User: The target is a DUF2294 family protein from Thermoleophilia.

Target sequence: MQGADVPLEGPDLTEAISAAMIALYARVYDHDRTSAITYINEDVVVCILKDILTSEETRLVAEGLHGAVIDKRVAFQTETEDEFTAAIERLTQRRVVAFMSANQTSPGIASELFFLEPRDPAEPAVSALVDV

Starting minibinder sequence: MTKEEFKIIYDSFVKQLKIKFKKLMKNKKNDPEVKKLMKRYLKIYEVFKKLAKKYGVPTEDDPDLDIYLKLISEN

The two are predicted to dock like this:
Amino acid sequence: MQGADVPLEGPDLTEAISAAMIALYARVYDHDRTSAITYINEDVVVCILKDILTSEETRLVAEGLHGAVIDKRVAFQTETEDEFTAAIERLTQRRVVAFMSANQTSPGIASELFFLEPRDPAEPAVSALVDV
Amino acid sequence: MTKEEFKIIYDSFVKQLKIKFKKLMKNKKNDPEVKKLMKRYLKIYEVFKKLAKKYGVPTEDDPDLDIYLKLISEN
């Protein structure tokens, strides 16, 4: 048992989420300039990814084929939903009960959006589960 | 993150949310589970509005979303 694995909070948590989302994007797209910023407000996680388009996708958008680029990005997000939600559940120690994505090509920006199951105030904190 | 970048993100989110609600209501408009899911997406929307205020992006009531908000809050 790794007794040093305390749940992340605050900026450490949002940075870890951003890194995880960037890593999931990088697995499929050969493009290393993607950056992310994560906001957590109560039961909501918002991760915004910027500079998401590859050089090829940027060219396709310039040729008017932005719909095809959006369709492929939506397919990626749909096929990867379980990995997105599992990463959030691992890092937050909370269940994801809604997931939504949004995409833009001019500029290339995506949002990965999560609603977490609200905590029951009578139950122990998530860190108590790790200690058990 | 600039104000202009966040405005693009905010507008994209609102557009996508309206599409998602339209689909959900069309398929199962009286389903309690659909209403529960819509409430979860509305919580995300509330957070986006707070972020918009932080970045100085004006948020105005959206008449299409207001209809869904009213339907959900009435049961």

Reply: All structures and binding effects discussed here are computed, not measured.

User: What happens with glutamate in place of the binder's Arg40? The arginine hydrogen-bonds to the backbone of target Val97 and rests against Val97, Ala98 and Phe115.

Reply: This replacement is predicted to weaken binding greatly, so the starting design remains the baseline. No reliable bound arrangement emerges, probably because glutamate is shorter and cannot donate that hydrogen bond.

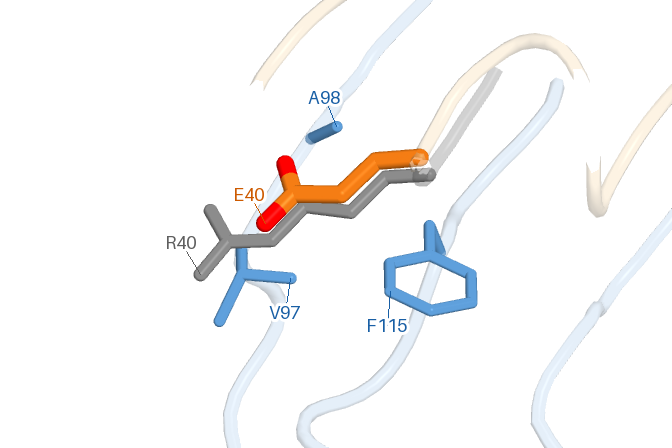
Glutamate (orange) in place of Arg40 (gray), with target Val97, Ala98 and Phe115 (blue). Here and below, any dashes link polar atoms that lie close in one sampled model; the description keeps to bonds found in a majority of the models.

User: What about glutamine in place of Ile8 and isoleucine in place of Leu17? On the binder's first helix, Ile8 touches target Gln104 and Pro107, and Leu17 touches target Met100.

Reply: The variant scores far below the baseline and has no dependable placement on the target. Added polarity at position 8 or altered branching at 17 could spoil the packing, but their effects cannot be separated.

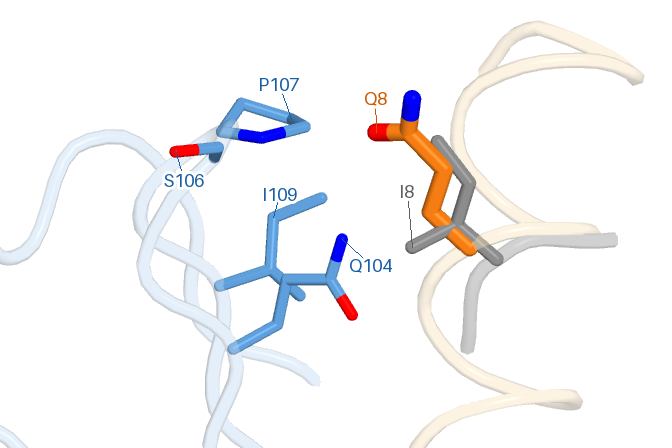
Glutamine in place of Ile8, with target Gln104, Pro107 and Ile109.

User: And glutamate in place of Tyr41 with leucine in place of Val47, on the second helix? Tyr41 contacts target Ala98 and Met100 and hydrogen-bonds to the Phe99 backbone, while Val47 meets target Asn41 and Val44.

Reply: Together they are expected to reduce affinity sharply. The modelled complex is too uncertain to interpret. A charge beside nonpolar residues may be costly, as may extra bulk at position 47.

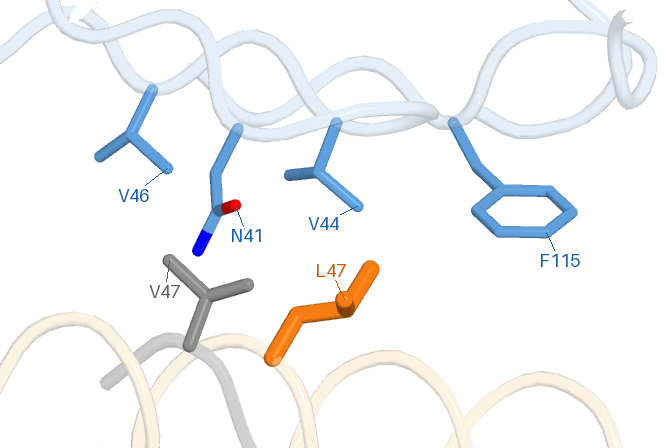
Leucine in place of Val47, with target Asn41, Val44, Val46 and Phe115.

User: How does methionine in place of Tyr55 fare? The tyrosine lies against target Tyr39 and hydrogen-bonds to it.

Reply: It is predicted to strengthen binding and becomes the baseline. Met55 only grazes Tyr39, but binder Glu5, Phe6 and Ile9 gain packing against target Lys50, Tyr39 and Ala102, respectively. A slimmer, flexible side chain may let the first helix settle closer.

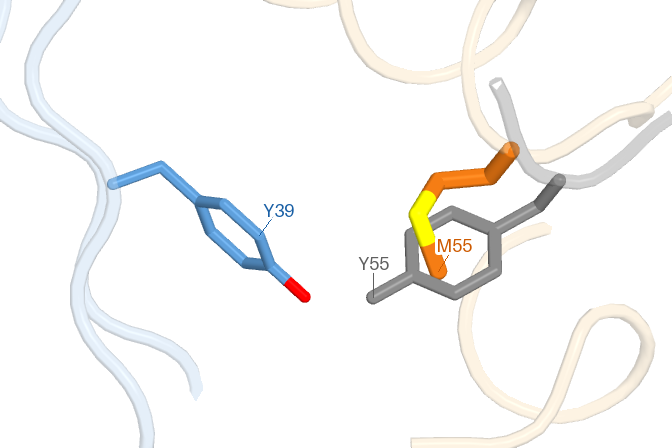
Methionine in place of Tyr55, with target Tyr39.

User: What follows from tyrosines in place of Glu5 and Ile44? Glu5 forms a salt bridge with target Lys50 and touches Ile109. Ile44 sits among target Val44, Leu113, Phe114 and Phe115.

Reply: This pair scores far below the baseline, and no trustworthy complex results. Losing the charge pair could be responsible, as could forcing a large ring into a spot that fits isoleucine.

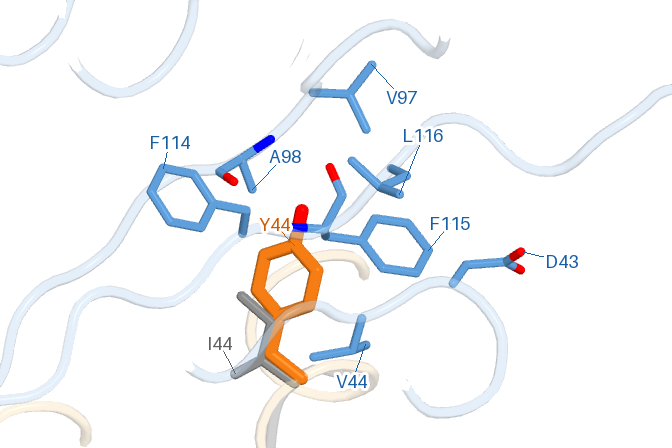
Tyrosine in place of Ile44, overlaid on the earlier design's pose, with target Val44, Phe114 and Phe115.

User: What about just glutamine in place of Glu5, the partner of target Lys50 and Ile109?

Reply: Binding is predicted to weaken greatly. Gln5 still touches Ile109 but loses target Lys50, and the binder's own Lys43 and Lys50 lose salt bridges to target Glu42. Since glutamine is about the size of glutamate, the negative charge is probably what matters.

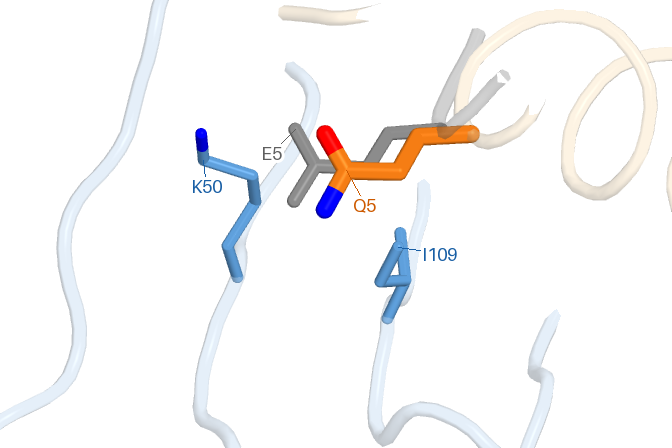
Glutamine in place of Glu5, with target Lys50 and Ile109.

User: With Met55 present, what does glutamate in place of Arg40 do? The arginine still bonds to the backbone of target Val97 and contacts Ala98 and Phe115.

Reply: It scores far below this baseline too, again without a credible bound position. The backbone there likely needs a hydrogen-bond donor with arginine's reach.

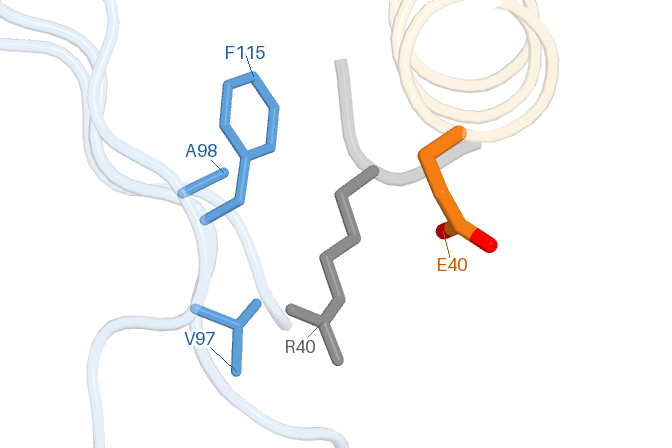
Glutamate in place of Arg40, with target Val97, Ala98 and Phe115.

User: And glutamine in place of Met1 with tyrosine in place of Leu37? Met1 lies against target Ile48 and Lys50, while Leu37 only brushes target Val97 and Ala98.

Reply: The variant is expected to reduce affinity. Neither new residue keeps a consistent contact, and binder Lys20 loses target Met100. Removing methionine's nonpolar packing is a plausible cause, though the tyrosine may contribute.

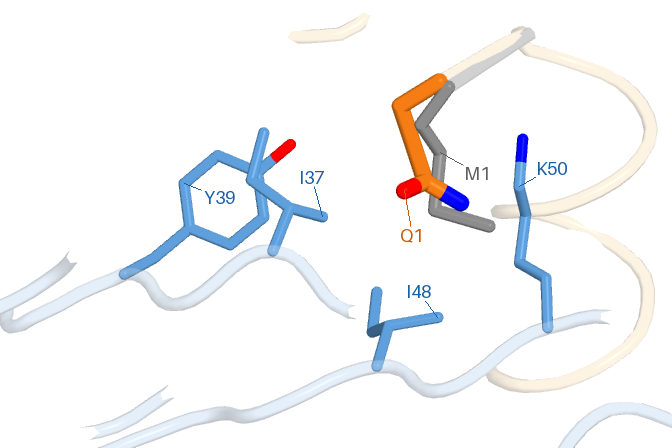
Glutamine in place of Met1, with target Ile37, Tyr39, Ile48 and Lys50.

User: What about proline in place of Leu17 and isoleucine in place of Phe48? Leu17 contacts target Met100, and Phe48 covers target Val46 and Leu113.

Reply: These replacements are predicted to weaken binding severely. Pro17 makes no lasting contact, and the new isoleucine hardly reaches Leu113. The binder shifts, its Met1 leaving target Ile48 and Lys50 for Tyr39. Proline may distort the first helix, while losing the ring may leave a gap beneath the second.

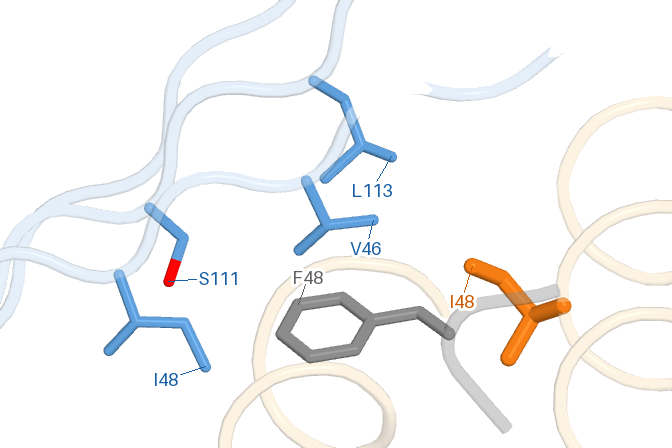
Isoleucine in place of Phe48, with target Val46, Ile48 and Leu113.

User: How about phenylalanine in place of Leu17, which touches target Met100, and tyrosine in place of Met55, which skims target Tyr39?

Reply: That combination scores far below the baseline. Tyr55 regains its hydrogen bond and packing with Tyr39, but Phe17 scarcely meets Met100, and binder Glu5 loses target Ile109. The earlier comparison at position 55 suggests that tyrosine explains some of the drop, leaving phenylalanine's share unclear.

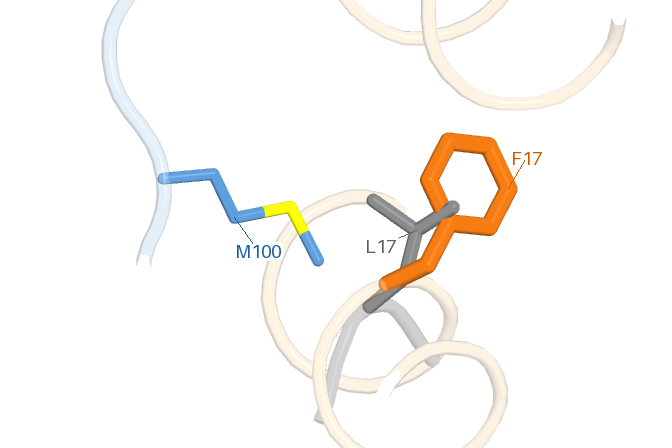
Phenylalanine in place of Leu17, with target Met100.

User: What happens with alanine in place of Ser12 and methionine in place of the binder's Lys50? The serine hydrogen-bonds to the backbone of target Asn103, and the lysine forms a salt bridge with target Glu42.

Reply: The pair is expected to enhance affinity, and both enter the baseline. Ala12 lightly touches target Ala102 and Asn103, Met50 rests on target Asn41, and binder Gln16 gains contact with target Met100. Alanine's preference for helices and the new packing may outweigh the lost polar bonds, but neither replacement can be credited alone.

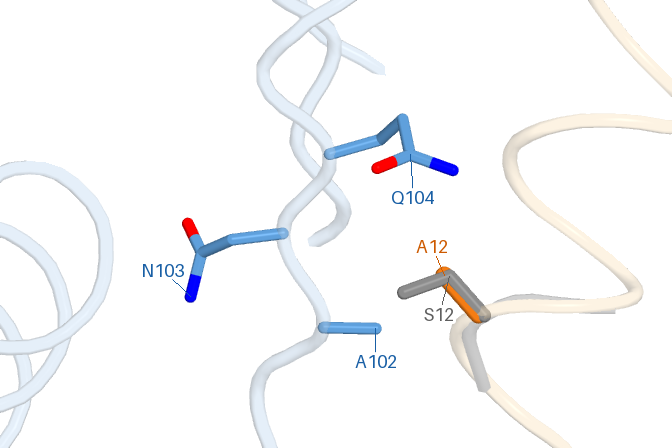
Alanine in place of Ser12, with target Ala102, Asn103 and Gln104.

User: And alanine in place of Ile9 with proline in place of Glu60? Ile9 contacts target Ile48, Ala102, Ile109, Ala110 and Ser111. Glu60 sits in a loop with no regular target partner.

Reply: This variant scores above the baseline and takes over that role. Ala9 keeps only target Ile48, while binder Ile8 gains target Ile109 and Met1 loses target Lys50. Pro60 has no regular partner either. A small residue may seat the helix better, or proline may stiffen the loop.

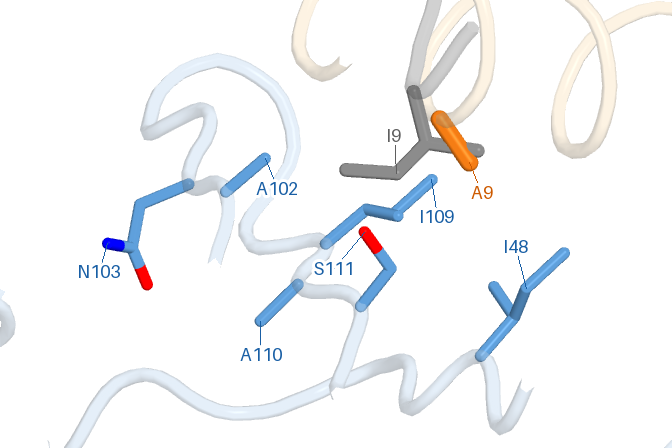
Alanine in place of Ile9, with target Ile48, Ala102, Ile109 and Ser111.

User: What about leucine in place of Ala9 and isoleucine in place of Leu37? Ala9 touches target Ile48, and Leu37 just reaches target Val97 and Ala98.

Reply: Binding is predicted to weaken markedly. Leu9 recovers the contacts that Ile9 makes in the previous baseline, but binder Glu5 loses packing against target Lys50 and Ile109, and binder Ile37 has no stable contact. Bulk at position 9 may displace its neighbors, although the change at 37 could also matter.

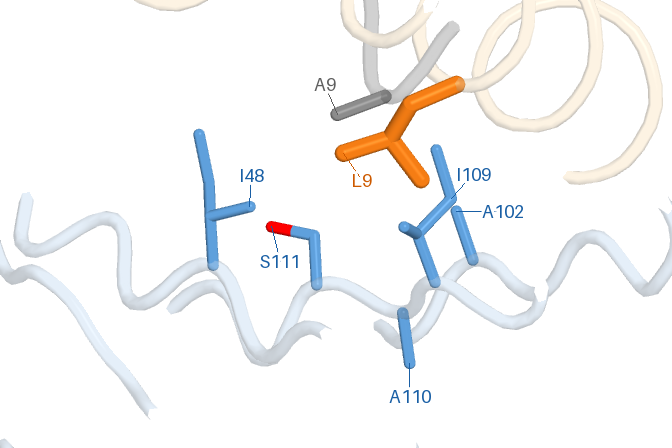
Leucine in place of Ala9, with target Ile48, Ala102, Ile109 and Ser111.

User: How does isoleucine in place of Tyr41 compare? The tyrosine lies over target Ala98 and Met100 and bonds to the Phe99 backbone.

Reply: It scores about level with the baseline, which keeps Tyr41. Ile41 makes only glancing contact with Met100, so the ring and its hydrogen bond appear dispensable, and the contacts do not explain why. The earlier drop with Glu41 and Leu47 therefore more likely reflects the charge or the leucine.

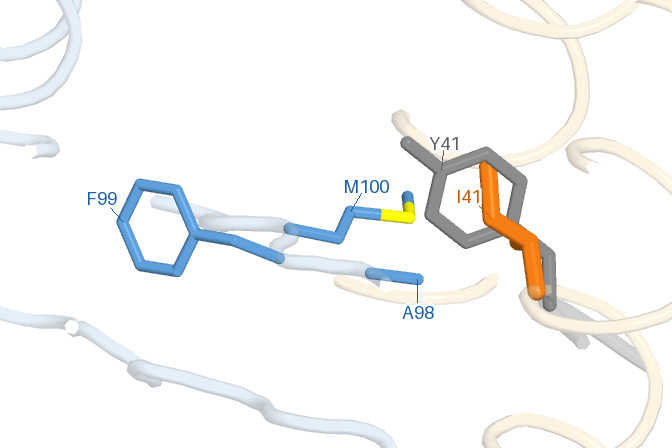
Isoleucine in place of Tyr41, with target Ala98, Phe99 and Met100.

User: And proline in place of Ala12, which brushes target Ala102, Asn103 and Gln104?

Reply: This is expected to reduce affinity greatly. Pro12 presses against Ala102 and binder Phe13 gains contacts nearby, but Arg40 and Tyr41 lose their hydrogen bonds to the target backbone. Proline lacks the amide hydrogen a helix relies on, so it may bend the first helix and unseat the second.

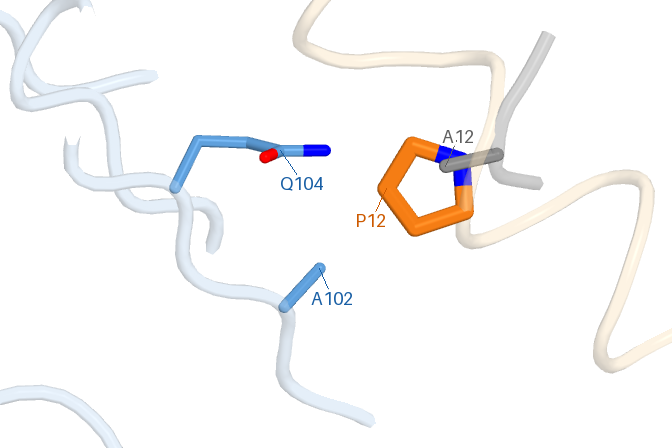
Proline in place of Ala12, with the old binder overlaid on the new pose beside target Ala102 and Gln104.

User: What does tyrosine in place of Phe6 do? The phenylalanine nestles against target Tyr39 and Ile48.

Reply: The variant scores far below the baseline, with no convincing bound structure. Tyrosine adds only a hydroxyl, which suggests that this spot lacks either room or a partner for a polar group.

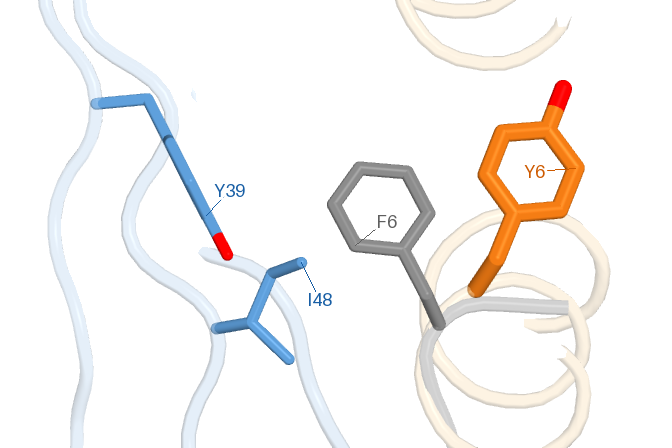
Tyrosine in place of Phe6, overlaid on the earlier design's pose, with target Tyr39 and Ile48.

User: Which design comes out best overall?

Reply: The best carries alanine in place of both Ile9 and Ser12, methionine in place of both Lys50 and Tyr55, and proline in place of Glu60. It scores far above the starting design, and its interface is predicted with confidence.

Final sequence: MTKEEFKIAYDAFVKQLKIKFKKLMKNKKNDPEVKKLMKRYLKIYEVFKMLAKKMGVPTPDDPDLDIYLKLISEN

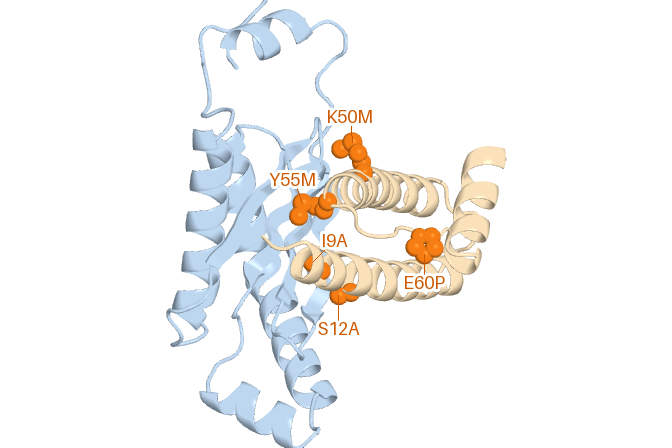
The final complex, with the target pale blue, the binder pale orange and side chains that differ from the start as orange spheres.

User: What does this target want from a binder?

Reply: The predictions favor two helices laying nonpolar side chains across the target's strands. Binder Phe6 covers target Tyr39 and Ile48, Phe13 and Leu17 meet target Met100, and Ile44, Val47, Phe48 and Leu51 span the target patch around Val44, Val46 and Leu113. Of these, only Phe6 is varied alone, so the evidence for the others is less direct.

Two charged binder residues are strongly favored: glutamate at 5, opposite target Lys50, and arginine at 40, reaching the backbone of target Val97. Methionine is preferred to tyrosine at 55, while 41 accepts tyrosine or isoleucine. Small alanines at 9 and 12, methionine at 50 and proline at 60 are also favored, though only as parts of paired replacements.

The predictions argue against neutralizing Glu5, reversing the charge at 40, adding a hydroxyl to Phe6 or putting proline within the first helix, and probably against bulk at 9. They often favor a side chain with fewer contacts of its own, apparently when it lets the rest of the interface fit better.